A nanobody against a Flavobacteriaceae ECF sigma factor

Our target is an RNA polymerase sigma-70 factor of the ECF subfamily, from Flavobacteriaceae.

Target sequence: MANQDEFIAKIQEHKGMINKILYLYADSLEERKDLRQEILAAAWKSYPKFENRAKFSTWLYRIGLNVSFMRLRKKERTKSWDTEHTELSTPQSGSLEGKELLAYIMGLLQPIEKSIVMLLIEGYDQQEISEVLGISPGNTRVKIHRLRKKLEDYGVKEIA

Starting nanobody, numbered sequentially along the chain: QVQLQESGGGLVQAGGSLRLSCAASGSISRIDYMGWYRQAPGKEREQVAGIFGKVITLYADSVKGRFTISRDNDTVYLQMNSLKPEDTAVYYCAANEGFSFLSESGIDYWGQGTQVTVSS

Predicted complex (target, then binder):
Amino acid sequence: MANQDEFIAKIQEHKGMINKILYLYADSLEERKDLRQEILAAAWKSYPKFENRAKFSTWLYRIGLNVSFMRLRKKERTKSWDTEHTELSTPQSGSLEGKELLAYIMGLLQPIEKSIVMLLIEGYDQQEISEVLGISPGNTRVKIHRLRKKLEDYGVKEIA
Amino acid sequence: QVQLQESGGGLVQAGGSLRLSCAASGSISRIDYMGWYRQAPGKEREQVAGIFGKVITLYADSVKGRFTISRDNDTVYLQMNSLKPEDTAVYYCAANEGFSFLSESGIDYWGQGTQVTVSS
């Protein structure tokens, strides 16, 4: 049976991972506080069903990303009724360098692409990424390949 | 509080090579970004190369094809080949813990710098 003390200890061991999700999918301090609470609530609700069939980190990433994607979809629906246009900004990547360039590029990526970049930086391999995202290994390879090409077009090179 | 220690600087003739290294110590959290910056006399500090985790690299246009960044745990390296007098500068190591590199707060930690001088 799951207990609260065990759950809290595991969450504390993984708070760095939660913070990374918050930086990727919430734009303000208030949004990060709200998203954190939503992730913790969803994880606690699901914890009795967690039977150590996967790593806790993989399980928690999946919950955190699902909560984040649902939040983004809800946010987009609200905005789409308030705006007459959805023109993309022309990037000014020619003047950006270094970590500022990657931060800028991350803002242009689709949510699943942001997740792939995050997991690659964390040292996850293709199979682990497939498990976290809940997509096939083949689909994962295609997405990573396309993402690598996109990053190269912006001036980023992956070392594998 | 993370401390960064650079080494490997020095004097080299144009066309030569140097390898810089920087070791990080005292980190409580994972260091997800490490990078190299440089500042020549009278110029603003500029980014030379950066590495995220062990897998994503960025280079300034002026060094692409000549410099290679790499990383082993919390030690970052910069292999500098085909050096030019224009590469003369103090080279600084930089690091961010976690994904703070995505925030607007800038670089978390800086090294003391190591001088690279490229003679004609």

Every structure and effect described here is a computed prediction, and none has been confirmed by experiment.

We begin with F52L, in the binder's CDR2, and the modelled interface improves. Phe52 lies against the target's Lys99, Leu102 and Ile121. Leucine lets go of the lysine and keeps the hydrophobic partners, so a smaller aliphatic side chain seems to be enough here. The binder also shifts: its Tyr33 reaches target Leu102, and its framework residues Tyr37 and Gln47 form hydrogen bonds to target Glu100 and the backbone of target Leu101, respectively. Binder Arg30 and Asp32 give up some contact in exchange. The benefit may come from this repositioning as much as from the leucine itself. This mutant becomes the working design.

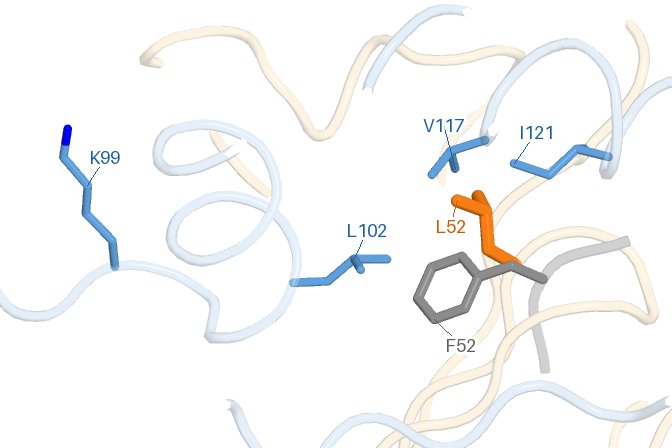
F52L among target Lys99, Leu102, Val117 and Ile121, with the old side chain in gray, the new one in orange and the target's residues in blue. Throughout, dashed lines are the polar contacts of just the one model drawn; the text follows the consensus of the predictions, so the two can differ.

K54N, also in CDR2, is predicted to be advantageous. Lysine and asparagine both only graze target Ile159, so the local contacts do not explain why. Elsewhere, binder Ile56 gains a contact with target Leu151, while binder Gln47 loses its new hydrogen bond and binder Ser103 leaves target Tyr23. We carry Asn54 forward.

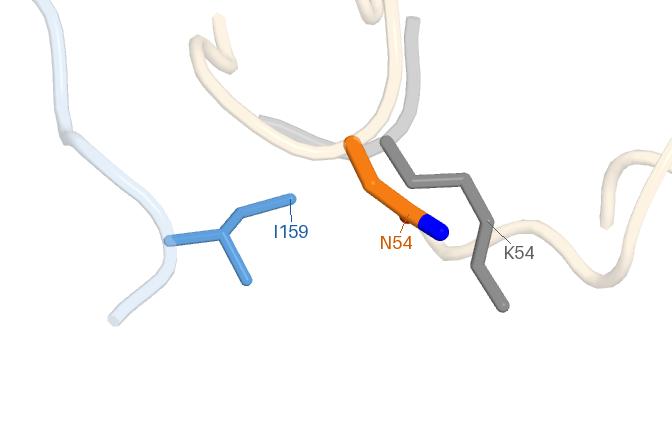
K54N beside target Ile159.

With D32T, in CDR1, the modelled interface deteriorates sharply. Binder Asp32 forms a salt bridge with Lys20, on a target helix, although it also sits near the like charge of target Glu122. With threonine, the binder has no reliable placement, so we have no new contacts to inspect. A neutral side chain would relieve the repulsion but forfeit the salt bridge, and the result suggests that the bridge matters more. Asp32 stays.

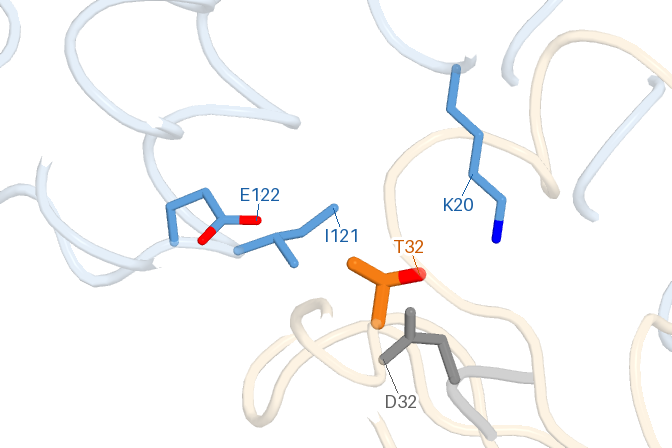
D32T with target Lys20, Ile121 and Glu122.

The next mutant is Y33W, one residue along CDR1, and predicted binding is reduced. Tyrosine rests against target Leu102. Tryptophan keeps that contact and extends to target Lys99, and binder Gln47 gains a hydrogen bond to the backbone of target Gly98. However, binder Phe101 loses touch with target Met106. Perhaps the larger ring gains its reach at the expense of a hydrophobic contact in CDR3. We keep the tyrosine.

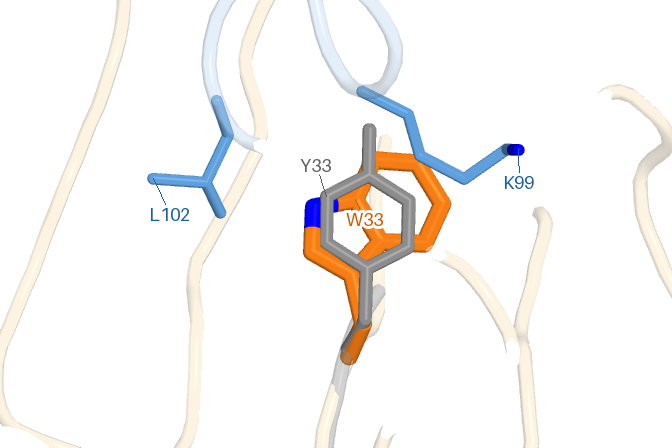
Y33W next to target Lys99 and Leu102.

Back in CDR2, the swap T57H improves the modelled interface. Thr57 runs alongside a loop at the end of the target chain, making backbone-to-backbone hydrogen bonding with Lys157, bonding further to that residue's backbone and touching Ile159. Histidine preserves the main-chain pairing but turns its other interactions toward target Glu158, lying against it and hydrogen bonding to its backbone. A ring that is both flat and polar plausibly suits this charged loop. The gain comes even though binder Ile51 and Val55 lose their links to target Ile159. His57 joins the working design.

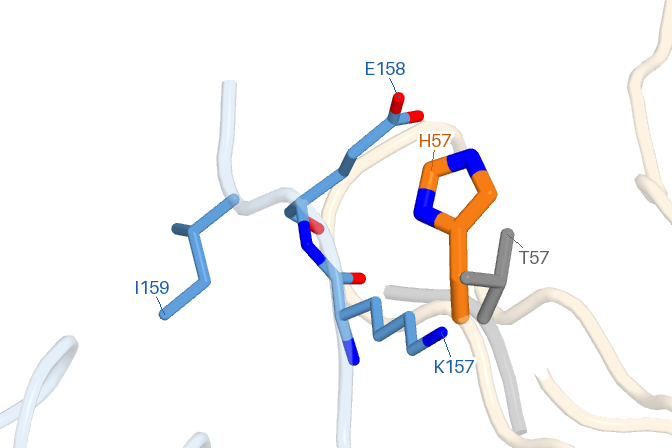
T57H alongside target Lys157, Glu158 and Ile159.

G53D, in the same binder loop, is predicted to be severely damaging. Gly53 makes only a glancing contact with target Ile121, and the aspartate mutant cannot be placed on the target with any certainty. A charged group next to a hydrophobic helix face is costly if it has to shed water, and glycine may also allow a loop shape that other residues resist. The swap is dropped.

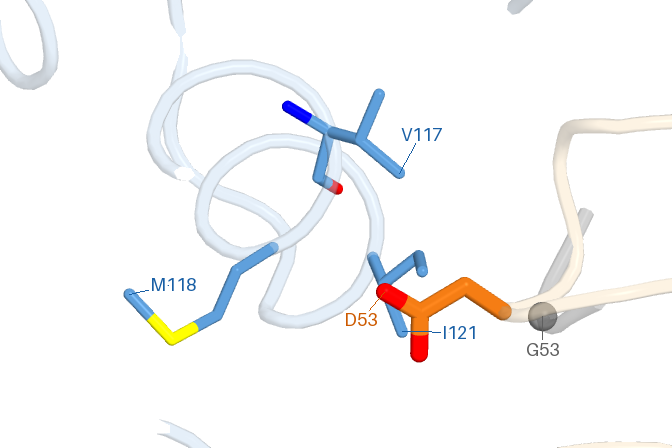
G53D laid onto the earlier design's pose, near target Val117, Met118 and Ile121.

We return to CDR1 for D32K, and predicted binding is greatly reduced. Once again, no dependable complex emerges. Lysine might in principle pair with target Glu122, but it would also put a positive charge where the aspartate meets target Lys20. Since a neutral residue and a positive one both fare so poorly, the simplest inference is that this position needs its acid. The working design retains Asp32.

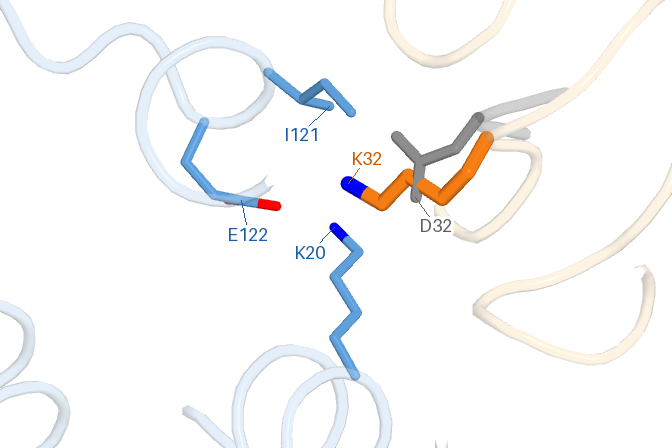
D32K laid onto the earlier design's pose, with target Lys20, Ile121 and Glu122.

G106P, in CDR3, is predicted to be tolerated, with no clear gain or loss. The glycine has no consistent partner on the target. Proline brings its ring against target Glu100, while the binder's Leu102 slips away from target Met106. These changes may offset each other, and the loop apparently accepts a stiffer backbone here. With nothing gained, we stay with glycine.

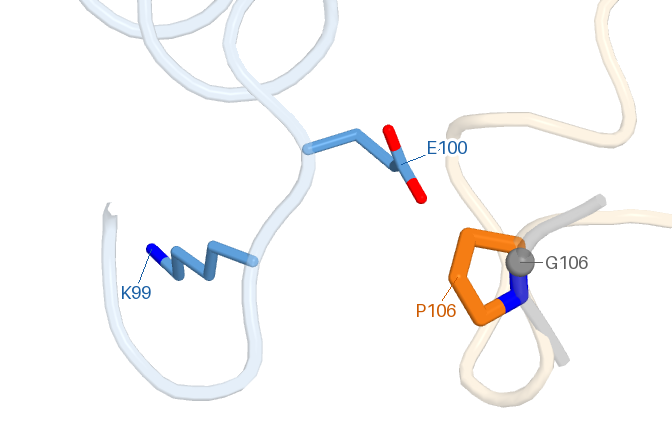
G106P near target Lys99 and Glu100.

For F101L, also in CDR3, predicted binding is essentially unchanged. The binder's phenylalanine contacts target Leu102 and Met106, whereas leucine contacts target Leu102 and Glu100. The binder's own Leu102 also comes away from target Tyr23 and Leu24, and binder Arg30 loses its hydrogen bond to the backbone of target Ile121. The contacts do not show why these losses cost so little, but an aromatic ring seems optional at this position. The working design keeps Phe101.

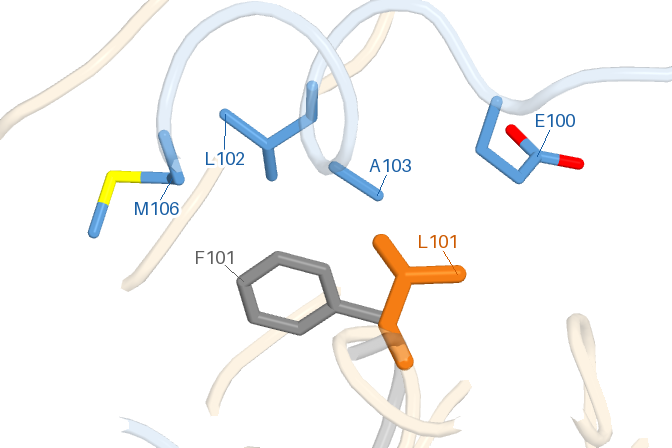
F101L with target Glu100, Leu102, Ala103 and Met106.

Now take G53T, in CDR2: the modelled interface deteriorates markedly. Threonine makes a real contact with target Ile121, which glycine only brushes, and binder Val55 gains backbone pairing with target Ala160. Meanwhile, binder Arg30 loses its hydrogen bond to the backbone of that same isoleucine. Threonine is uncharged, so charge alone cannot account for both results at position 53. More likely there is little room for a side chain, or the loop depends on the backbone freedom of glycine. Gly53 remains.

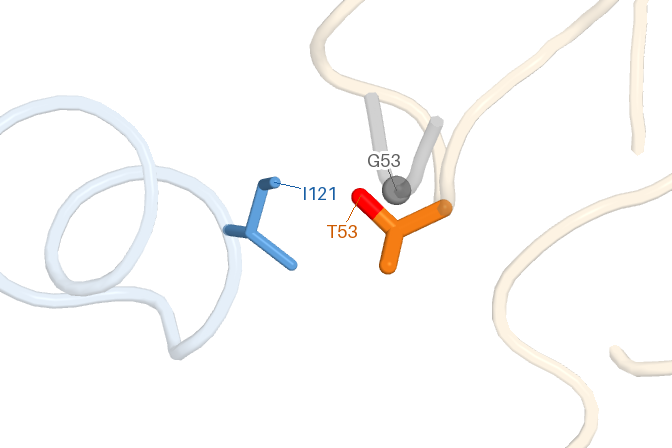
G53T beside target Ile121.

The CDR3 swap F99I is predicted to be highly damaging. Binder Phe99 bridges separate helices of the target, touching Lys20, Tyr23 and Leu24 on one side and Met118 and Ile121 on the other. Isoleucine keeps Lys20 and Tyr23 and picks up target Asn19, but loses Leu24, Met118 and Ile121. Binder Gln47 gains a contact with target Leu101, while binder Arg30 loses its backbone hydrogen bond and binder Leu102 leaves target Ala103. Being hydrophobic is apparently not enough here, and it probably takes the length and breadth of the ring to span the site. We hold on to Phe99.

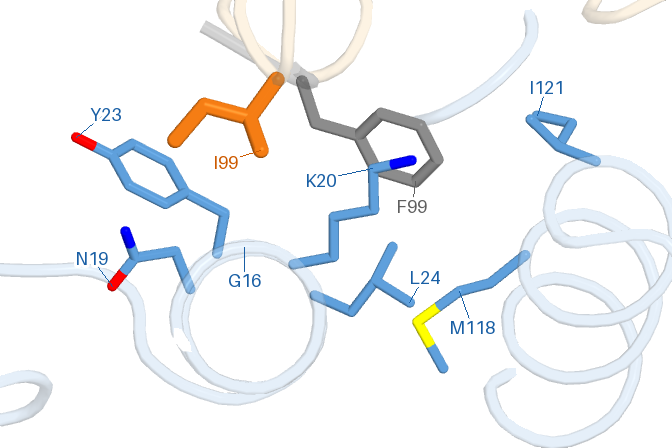
F99I among target Gly16, Asn19, Lys20, Tyr23, Leu24, Met118 and Ile121.

I107W, further along CDR3, leaves predicted binding about where it was. In the working design, Ile107 has no lasting contact with the target. Tryptophan reaches target Lys99, as do binder Tyr33 and Gln47, and binder Val55 recovers its backbone pairing with target Ile159. On the other side, binder Arg30 escapes the like charge of target Lys20, but loses its salt bridge with target Glu122 and its hydrogen bond to target Ile121. This looks like an even trade between different edges of the interface, and we do not adopt it.

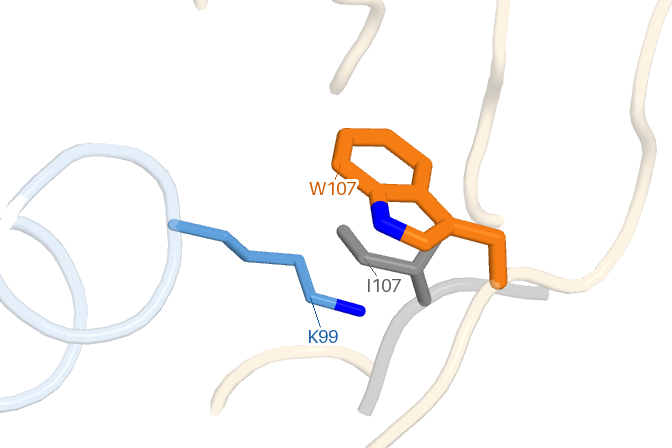
I107W next to target Lys99.

With G98Y, in CDR3, predicted binding is reduced drastically. The binder's Gly98 only just reaches target Lys20, and the tyrosine mutant yields no trustworthy binding arrangement. We can only infer the cause. A large ring here could crowd the lysine that pairs with binder Asp32, or bend the loop that presents the neighbouring Phe99. The glycine stays in place.

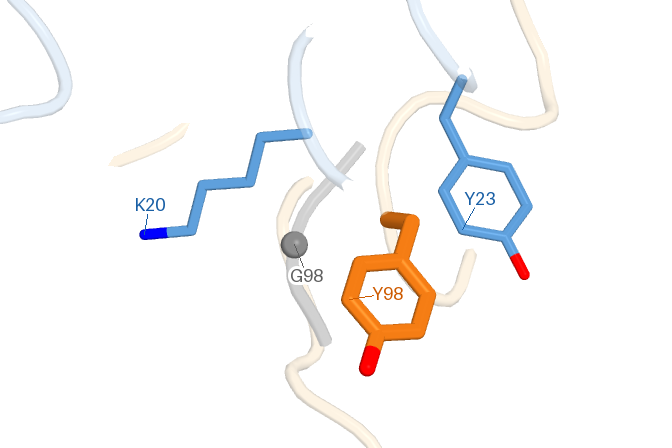
G98Y near target Lys20 and Tyr23.

The mutant V55S, in CDR2, makes the modelled interface deteriorate steeply. Valine sits against Leu120 and Ile121 on a target helix. Serine loses those contacts and is left with backbone pairing to target Ile159. The likely lesson is that a main-chain hydrogen bond cannot make up for uncovering a hydrophobic patch, which a small polar side chain is poorly suited to shield. We keep Val55.

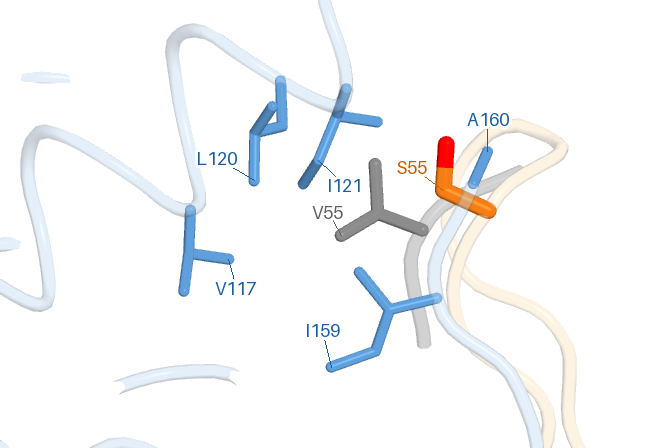
V55S with target Val117, Leu120, Ile121, Ile159 and Ala160.

Next door, I56L is predicted to be advantageous. At this stage the isoleucine touches target Val117 and Val156. Leucine gives up Val117, keeps Val156, and reaches target Ile121, Leu151 and Glu158. Around it, binder Ile51 returns to target Ile159, binder Val55 regains its backbone pairing with that residue, and binder His57 moves from target Glu158 to Ile159. Leucine is the same size as isoleucine but branches farther from the backbone, which may let it fit between the target's helices while CDR2 settles along the terminal loop. Leu56 enters the working design.

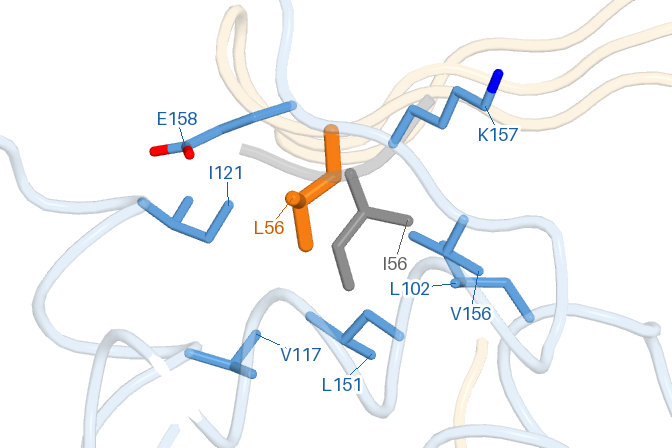
I56L among target Leu102, Val117, Ile121, Leu151, Val156, Lys157 and Glu158.

That gives us the best design overall, carrying F52L, K54N, I56L and T57H, all in CDR2. Its interface is modelled with confidence, and its predicted binding is greatly improved over the starting nanobody.

Final sequence: QVQLQESGGGLVQAGGSLRLSCAASGSISRIDYMGWYRQAPGKEREQVAGILGNVLHLYADSVKGRFTISRDNDTVYLQMNSLKPEDTAVYYCAANEGFSFLSESGIDYWGQGTQVTVSS

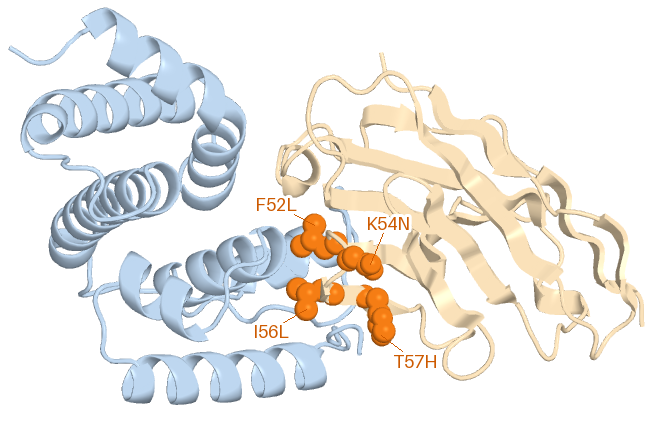
The whole final complex, with the target in pale blue, the binder in pale orange and the side chains that differ from the start as orange spheres.

So what does this target want from a binder? The predictions favor close hydrophobic coverage of the helical surface around its Ile121. In the binder, that means phenylalanine at 99 to span from target Tyr23 and Leu24 to Met118 and Ile121, valine at 55 over target Leu120 and Ile121, and leucines at 52 and 56 reaching toward target Leu102 and Leu151, respectively. They favor an aspartate at binder position 32, facing target Lys20. They also favor a CDR2 whose backbone pairs with target Lys157 and Ile159, with histidine at 57 and, for less clear reasons, asparagine at 54.

Binder positions 101, 106 and 107 appear more forgiving, although the swaps tried there bring no predicted gain. The predictions argue against removing or reversing the charge at 32, shortening the side chain at 99, making 55 small and polar, or enlarging Tyr33 to tryptophan. They also argue for leaving Gly53 and Gly98 alone: both hardly contact the target, yet every replacement tried carries a large predicted cost.